Fitting a minibinder to N-alpha-acetyltransferase 40

How can a small helical protein grip a surface that mixes greasy side chains, acids, bases and exposed backbone? That is the problem at this site on N-alpha-acetyltransferase 40. Covering nonpolar atoms is usually favorable, but any polar group covered along with them needs a partner to replace the water it loses.

The target sequence is: MIVKKVNLRLSLASIDDLPFARELTRVNMRAYYAQYGLIWQPAAFDAEWPSRESYLIHRESCLIGFLGITVEKNYLYVRDIQLVEAYRGEGVGAWAMTRIAHMAAERRCERIRLKVFKSNPATALYRRLGYASVGEETALLWMERLVDER

The starting binder, 78 residues long, is: RKVQSEWDMIRFAEGALKLAENDPEAFKKYAKEFVKLYEEQRPYYERRRRRGASRREREQLEELEILYLIILILLAAA

The two are predicted to dock like this:
């Protein structure tokens, strides 16, 4: 049995991490954008970065991805989860979503919301984690999960 | 043929607006870029409002237009 989640950790990202996050997002998302005739705009990513709460994901000393959230009223929004391709399919995404759920509970949010491309296989992961579709657009599903009652 | 997604444009506008109080130079940079992109896409947005848009997309397009007008006002005041 391979222990996929050993030594995963989050650390708070800063402005210095913007180039890493931008390039990883560009690479990971370009095919989804192209599939739907959309342009991914780096200036939009950069403009949003200072207002997001972003975390680097490390496996041991290796930087393998990042996630970004915002909290507005009673809602935590997952703005990004991006993993280096070599580390996908190893449970890191599920681990990251568990950490996000803990953050939402600690902040007493009622709901966690995200948007995901309909063709993205992560939709199956989100459904397994209790997210349900609450709306859609041409390219995107809008998904939401209740945070545990307290 | 290729367009900016409405939700990316809303995020762009919101990101720029959050800079207005604390980093006016960054605000002006991103706001001008947002305005350029919005105006290039306006014929597409107008067509979507009239045809084929779901209720949620129409709400997004209305929100985006409001953000555009706010950004124009703030740019003019800067």
């Amino acid at each position: 049995m391979i222990v996929k989640k050993v030594n995963l950790r989050l650390s708070l990202a800063s402005i210095d991490d913007l180039p890493f996050a931008r390039e990883l997002t560009r690479v990971n998302m370009r095919a989804y954008y192209a599939q739907y005739g959309l342009i991914w705009q780096p200036a939009a990513f950069d403009a949003e970065w200072p207002s997001r709460e972003s975390y680097l994901i490390h496996r041991e000393s290796c930087l393998i991805g990042f996630l970004g959230i915002t909290v507005e009223k009673n809602y935590l929004y997952v703005r990004d989860i991006q993993l280096v391709e070599a580390y996908r399919g190893e449970g890191v995404g599920a681990w990251a979503m568990t950490r996000i759920a803990h953050m939402a509970a600690e902040r007493r949010c009622e709901r966690i919301r995200l948007k995901v491309f309909k063709s993205n296989p992560a939709t199956a992961l989100y459904r397994r984690l209790g997210y349900a579709s609450v709306g859609e657009e041409t390219a995107l599903l809008w998904m939401e999960r209740l945070v545990d009652e307290r | 043929r290729k367009v900016q997604s409405e939700w990316d444009m809303i995020r762009f506008a919101e990101g720029a607006l959050k800079l207005a109080e604390n980093d006016p130079e960054a605000f002006k940079k991103y706001a001008k870029e947002f305005v350029k992109l919005y105006e290039e896409q306006r014929p597409y947005y107008e067509r979507r409002r009239r045809r084929g848009a779901s209720r949620r997309e129409r709400e997004q397009l209305e929100e985006l237009e409001i953000l555009y007008l706010i950004i124009l006002i703030l740019l003019a005041a800067a």

Every structure and binding verdict here comes from computation, not experiment. Each round mutates the current lead, the best binder so far, and is judged against it. Residues belong to the binder unless identified as the target's.

Q: S54, in a binder loop, has no steady contact with the target. Does S54→T improve binding?

A: Yes, an improvement is predicted, and this variant becomes the current lead. T54 rests against target E137, while nearby E57 gains contact with E137 and a hydrogen bond to the backbone of target T138. The added methyl group may help this region settle, though that alone need not explain the gain.

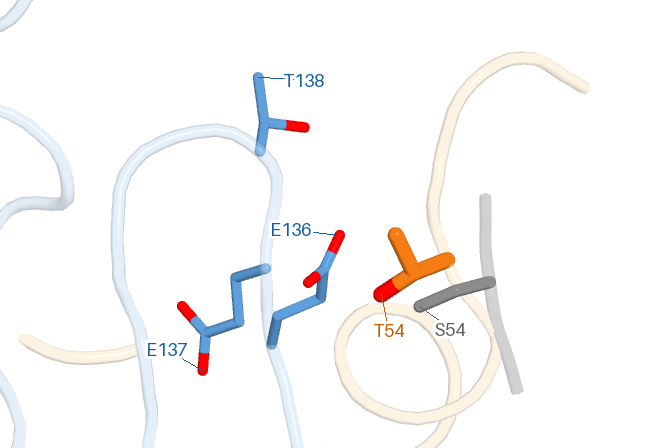
S54→T near target E136, E137 and T138, with the old side chain gray, the new one orange and target residues blue. Each close-up shows one of several predicted models, with close polar atoms joined by dashes; some don't hold up in repeat predictions, and the text doesn't count them.

Q: D8, in the first helix, lies against target Y33 and hydrogen bonds to it. Is D8→F a help, a hindrance or neither?

A: A major hindrance, the prediction says, leaving no reliable bound arrangement. Phenylalanine cannot keep the hydrogen bond, and its ring may be too bulky for the space.

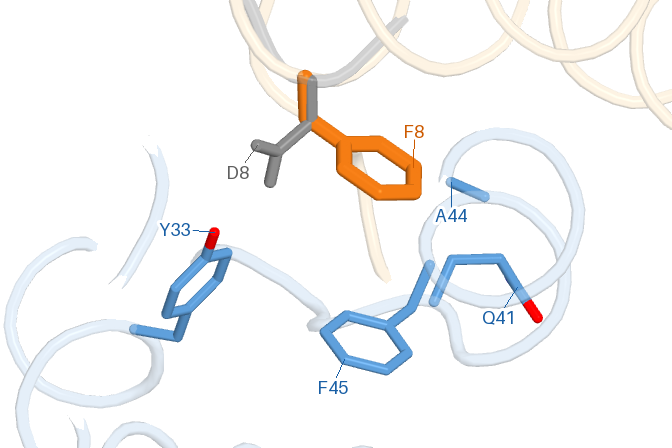
D8→F laid onto the earlier design's pose, with target Y33, Q41, A44 and F45.

Q: F12 covers target A43, A44 and A47. E57, in the third helix, touches target E137 and hydrogen bonds to target T138. After F12→W and E57→R, does the binder attach better?

A: No, it is predicted to attach far less well, and its position becomes uncertain. Tryptophan might overfill the alanine patch, or arginine might disrupt the bonds to target T138. The two effects cannot be separated.

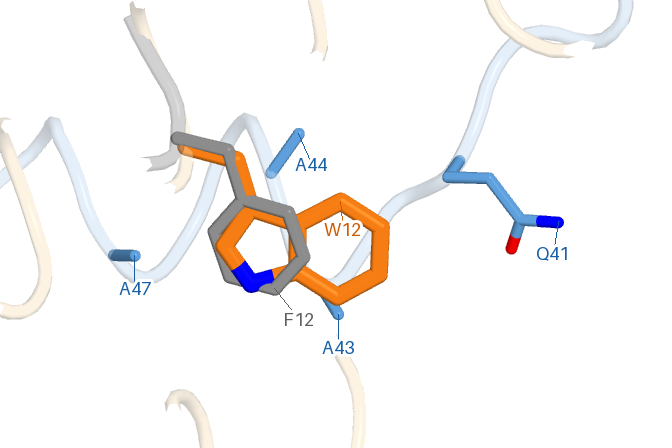
F12→W with target Q41, A43, A44 and A47.

Q: A16 only grazes target A47, and T54 leans on target E137. Would A16→L with T54→S make a stronger or weaker binder?

A: Neither; predicted binding is comparable, so the current lead stays. L16 still only grazes target A47, and S54 loses its contact, while Y30 gains a hydrogen bond to target D46. Leucine seems tolerated at 16, though the mutations could be offsetting each other.

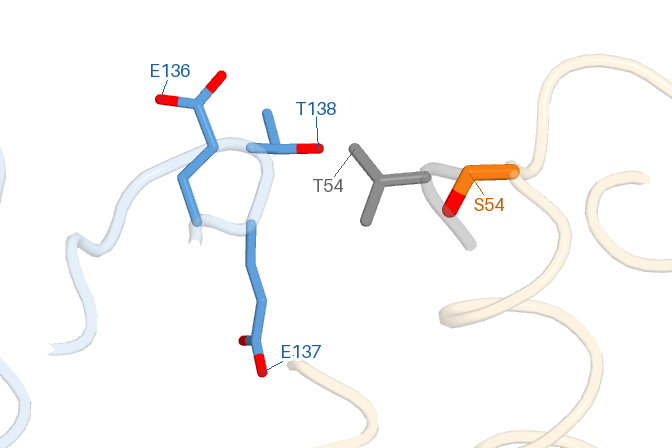
T54→S with target E136, E137 and T138.

Q: D8 hydrogen bonds to target Y33. R11 forms a salt bridge with target E48 but sits near the target's positive R52 and R79. How do D8→L and R11→E affect the bound state?

A: The modelled bound state is destabilised. L8 touches target Y33 without the hydrogen bond, and E11 pairs with target K115 instead. V3 loses its backbone bond to target I39, and Q60 its bond to target K115. The new salt bridge apparently fails to repay these losses, but neither mutation can be blamed alone.

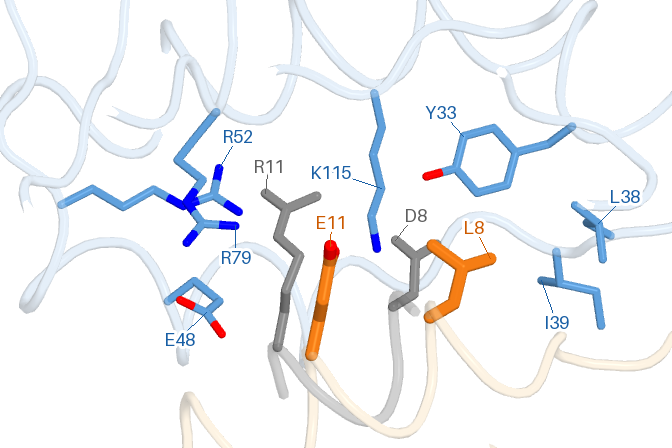
D8→L and R11→E with target Y33, L38, I39, E48, R52, R79 and K115.

Q: Y30, in the second helix, lies across target A43, D46 and A47. Is Y30→M an improvement?

A: No, a large predicted regression, with no trustworthy placement of the binder. Flexible methionine probably cannot replace a broad, rigid ring against this target helix.

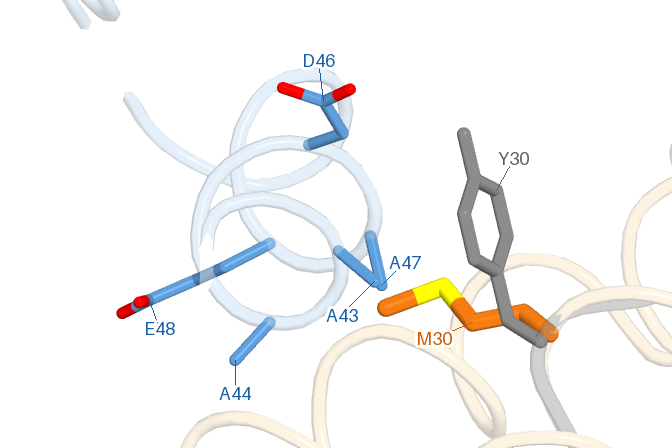
Y30→M laid onto the earlier design's pose, with target A43, A44, D46, A47 and E48.

Q: T54 touches target E137. What is the verdict on T54→A: help, hindrance or neither?

A: Neither, really, by the prediction, and the current lead is kept. A54 has no steady contact, and E57 loses a hydrogen bond to target T138, while W7 gains contact with target K115. Threonine's own contact thus looks dispensable, and the contacts do not fully explain its earlier benefit.

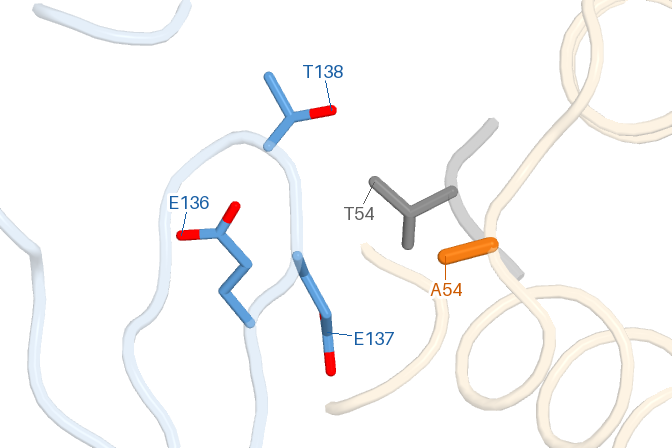
T54→A with target E136, E137 and T138.

Q: A16, in the first helix, scarcely reaches target A47. Does the binder attach better after A16→G?

A: No, predicted attachment is much poorer, and no dependable complex emerges. So faint a contact hardly explains this. Glycine makes helices more flexible, and since leucine was tolerated here alongside T54→S, the position may mainly need to keep the helix firm.

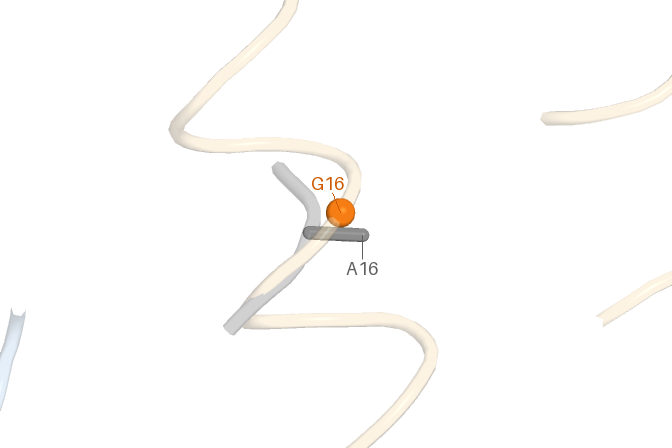
A16→G, with no target residue close enough to be drawn.

Q: K18, in the first helix, rests on target S51. Would K18→E give a stronger or weaker binder?

A: Much weaker, as computed, with no convincing binding mode. Glutamate shortens the side chain and reverses its charge, which may suit the target's acidic surroundings, including E48, poorly.

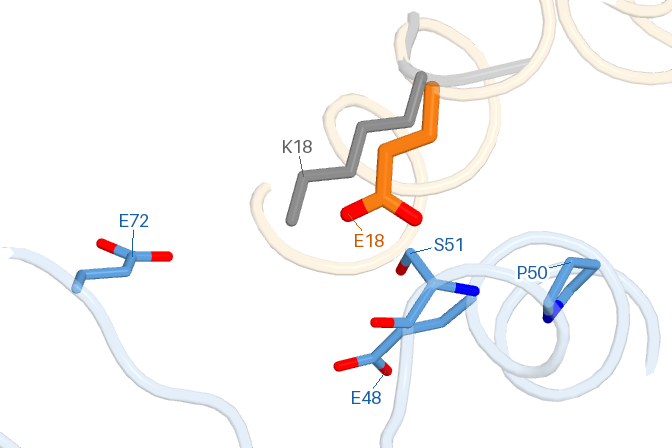
K18→E laid onto the earlier design's pose, with target E48, P50, S51 and E72.

Q: Starting again from K18 against target S51, what does K18→L do to the bound state?

A: The bound state is predicted to be greatly destabilised, and again the binder cannot be placed reliably. Leucine is neutral, so repulsion cannot explain both results. Lysine's slender reach or its positive tip probably contributes something.

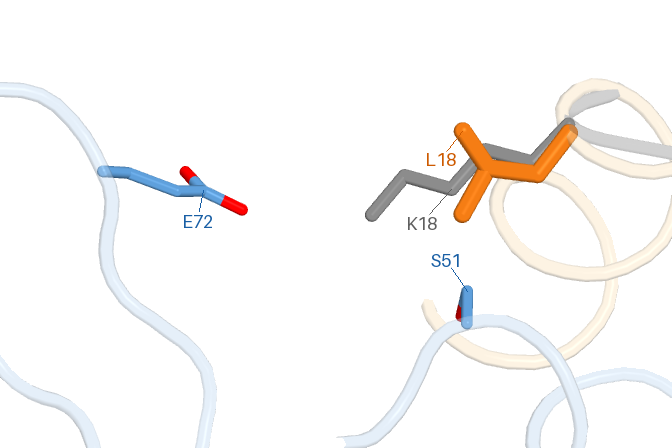
K18→L laid onto the earlier design's pose, with target S51 and E72.

Q: E57 touches target E137, despite their shared charge, and hydrogen bonds to target T138, including its backbone. Does E57→D improve binding?

A: No, a regression is predicted. D57 remains beside target E137 and keeps a hydrogen bond to T138, but no longer bonds to its backbone. Shorter by a carbon, aspartate seems to keep the repulsion while giving up some of the reward.

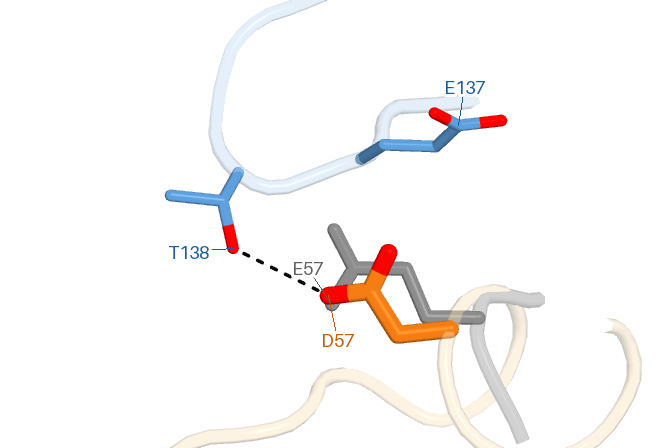
E57→D with target E137 and T138.

Q: Q4, in the binder's opening loop, just brushes target I39 and Q41. Does Q4→D help, hinder or do neither?

A: It is predicted to hinder badly, leaving the docking uncertain. A short, charged side chain is costly to strip of water, and the target's nonpolar I39 probably offers little in return.

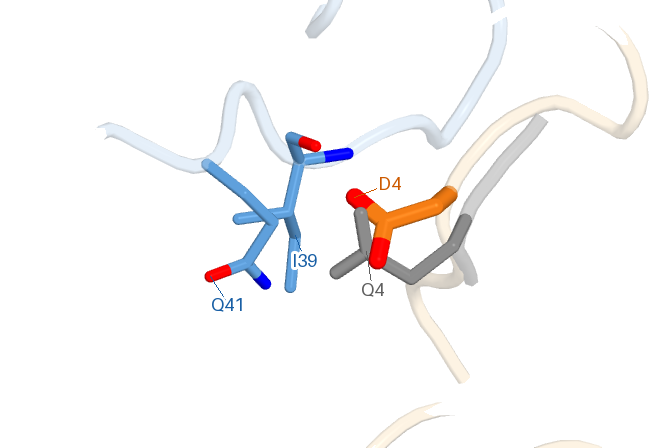
Q4→D with target I39 and Q41.

Q: R11 pairs with target E48. R56 touches target G135 and W142 and hydrogen bonds to the backbone of target V134. After R11→F and R56→K, does the binder attach better?

A: No, far less well in the model, which finds no credible arrangement. Phenylalanine cannot form the salt bridge, and lysine lacks arginine's flat, hydrogen-bonding tip. Either change could be responsible.

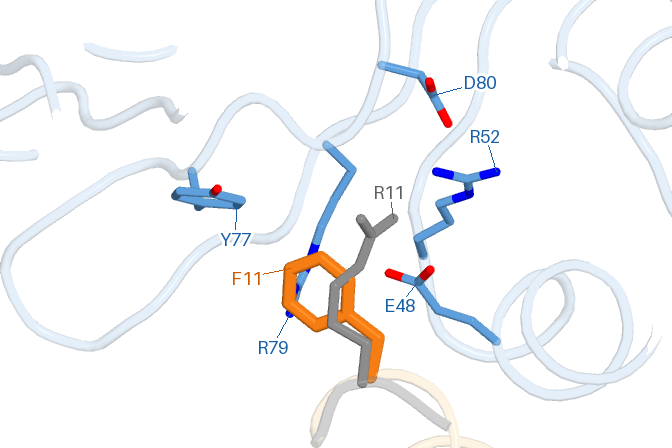
R11→F with target E48, R52, Y77, R79 and D80.

Q: R1 makes only glancing contact with target G37, as does Q4 with target I39 and Q41. Would R1→E with Q4→V bind more strongly or more weakly?

A: Much more strongly, by prediction, and both mutations enter the current lead. V4 nestles against target I39 and Q41, and V3 gains contact with target L38. E1 has no steady contact, and T54 slips off target E137. Valine is nonpolar and favors extended backbone, so it plausibly seats this loop, although a contribution from R1→E cannot be excluded.

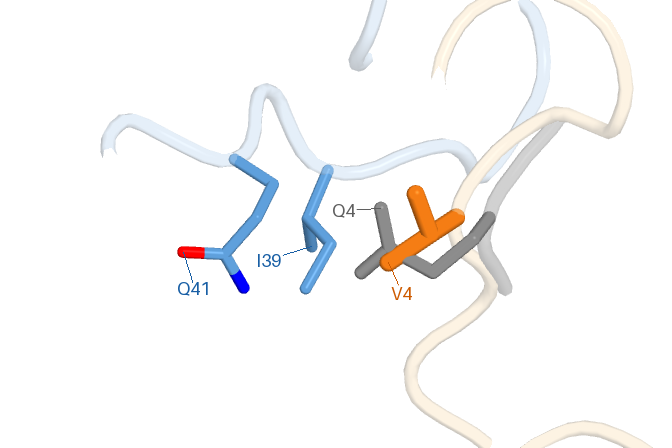
Q4→V with target I39 and Q41.

Q: V4 now sits on target I39 and Q41, and E57 bonds to target T138. How do V4→Q and E57→D affect the bound state?

A: The computed bound state is strongly destabilised, even with E1 retained. Q4 reaches only target Q41, V3 leaves target L38, and D57 loses the backbone bond to target T138. E57→D alone cost less on the previous lead, which suggests, without proving, that valine matters.

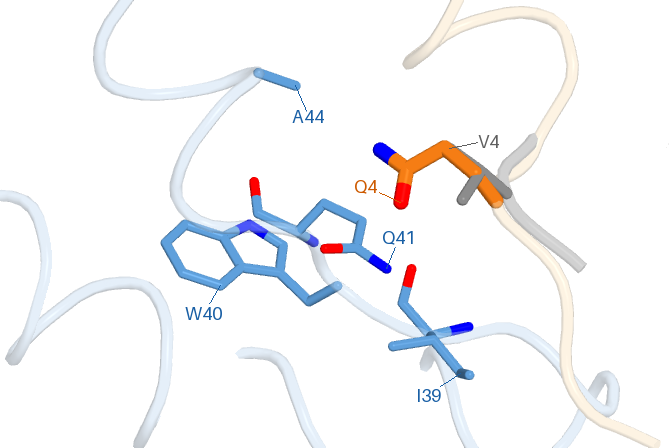
V4→Q with target I39, W40, Q41 and A44.

Q: L19, in the first helix, lies against target P50. Is L19→V an improvement?

A: No, the prediction is a regression. V19 only skims target A47 and P50. Valine probably falls short of the proline ring, and the branching near its backbone also suits a helix less well than leucine's shape does.

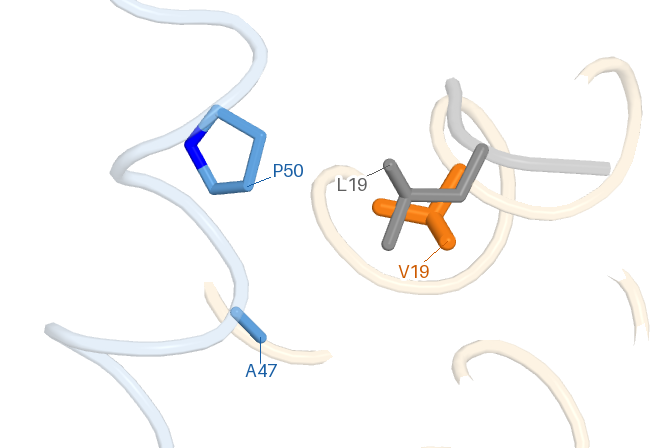
L19→V with target A47 and P50.

Q: G15 hardly touches target A47 and E48, while K18 rests on target S51. Are G15→A and K18→R a help, a hindrance or neither?

A: Together they are a large predicted hindrance. A15 gains contact with target A47 and E48, but R18 nearly loses target S51, and distant E57 loses contact with target E137 and the backbone of T138. The new methyl may wedge the helix away, or arginine may substitute poorly despite its charge. This round cannot say which.

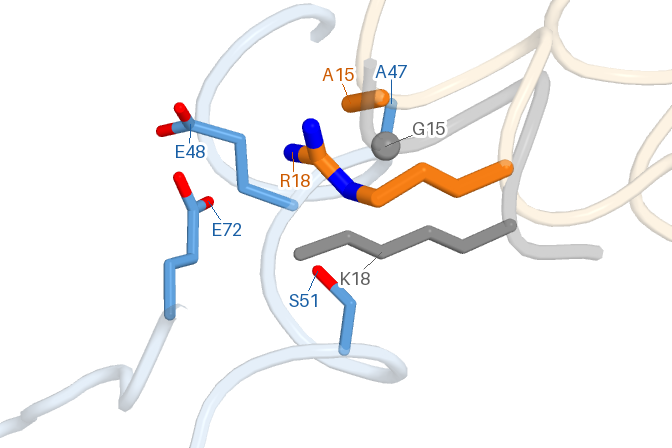
G15→A and K18→R with target A47, E48, S51 and E72.

Q: K2, in the opening loop, leans on target I39. Does the binder attach better after K2→R?

A: No, predicted attachment is about as before, and lysine stays. R2 makes the same contact, probably because either long side chain can lie along the isoleucine.

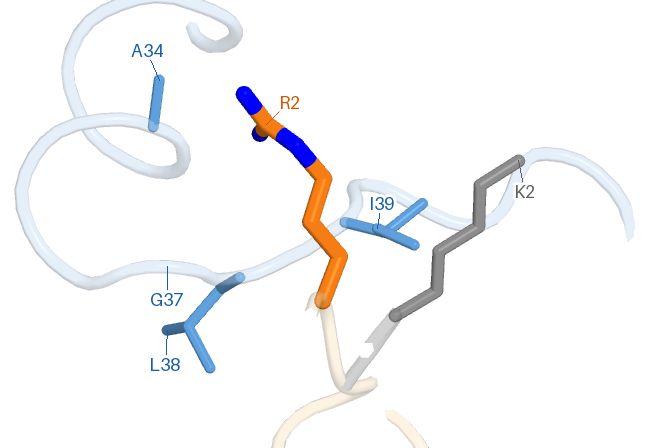
K2→R with target A34, G37, L38 and I39.

Q: S5, just before the first helix, touches target L38. Would S5→A make a stronger or weaker binder?

A: Stronger, according to the prediction, and it becomes the current lead. A5 keeps the contact, and W7 gains a hydrogen bond to target Y33. Removing a hydroxyl beside the leucine likely makes this spot easier to bury and may let the helix settle.

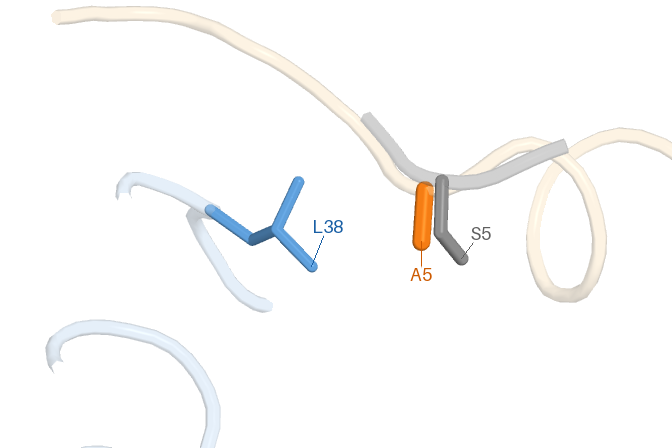
S5→A with target L38.

The best design overall carries R1→E, Q4→V, S5→A and S54→T. It is predicted to bind far better than the start, with a confidently modelled interface.

Its sequence is: EKVVAEWDMIRFAEGALKLAENDPEAFKKYAKEFVKLYEEQRPYYERRRRRGATRREREQLEELEILYLIILILLAAA

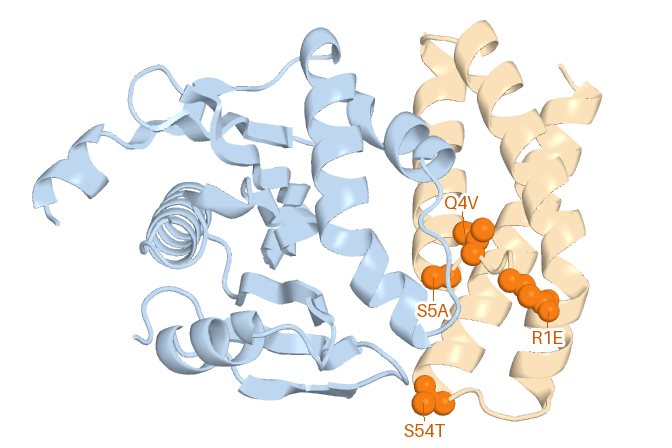
The final complex, with the target pale blue, the binder pale orange and side chains that differ from the start as orange spheres.

What does this target want from a binder? At the target's L38 and I39 loop, the predictions favor compact nonpolar side chains: valine at 4 and alanine at 5, beside V3 and its backbone hydrogen bond. Lysine and arginine serve equally at 2. Target Y33 appears to want polar partners, supplied by D8 and by W7, which also contacts target L38, F117 and L140.

Along the target helix from A43 to S51, the predictions favor an aromatic ring at 30, leucine at 19 and lysine at 18. F12 on the alanines, R11 paired with target E48, and tiny G15 also look worth keeping, though each was changed only alongside another mutation. Across the site, glutamate at 57 has the length to reach the backbone of target T138. R56 and Q60 add hydrogen bonds nearby, while 54 appears more forgiving.

The predictions argue against aspartate at 4, nonpolar replacements for D8, glycine at 16, glutamate or leucine at 18, methionine at 30, and shortening L19 or E57.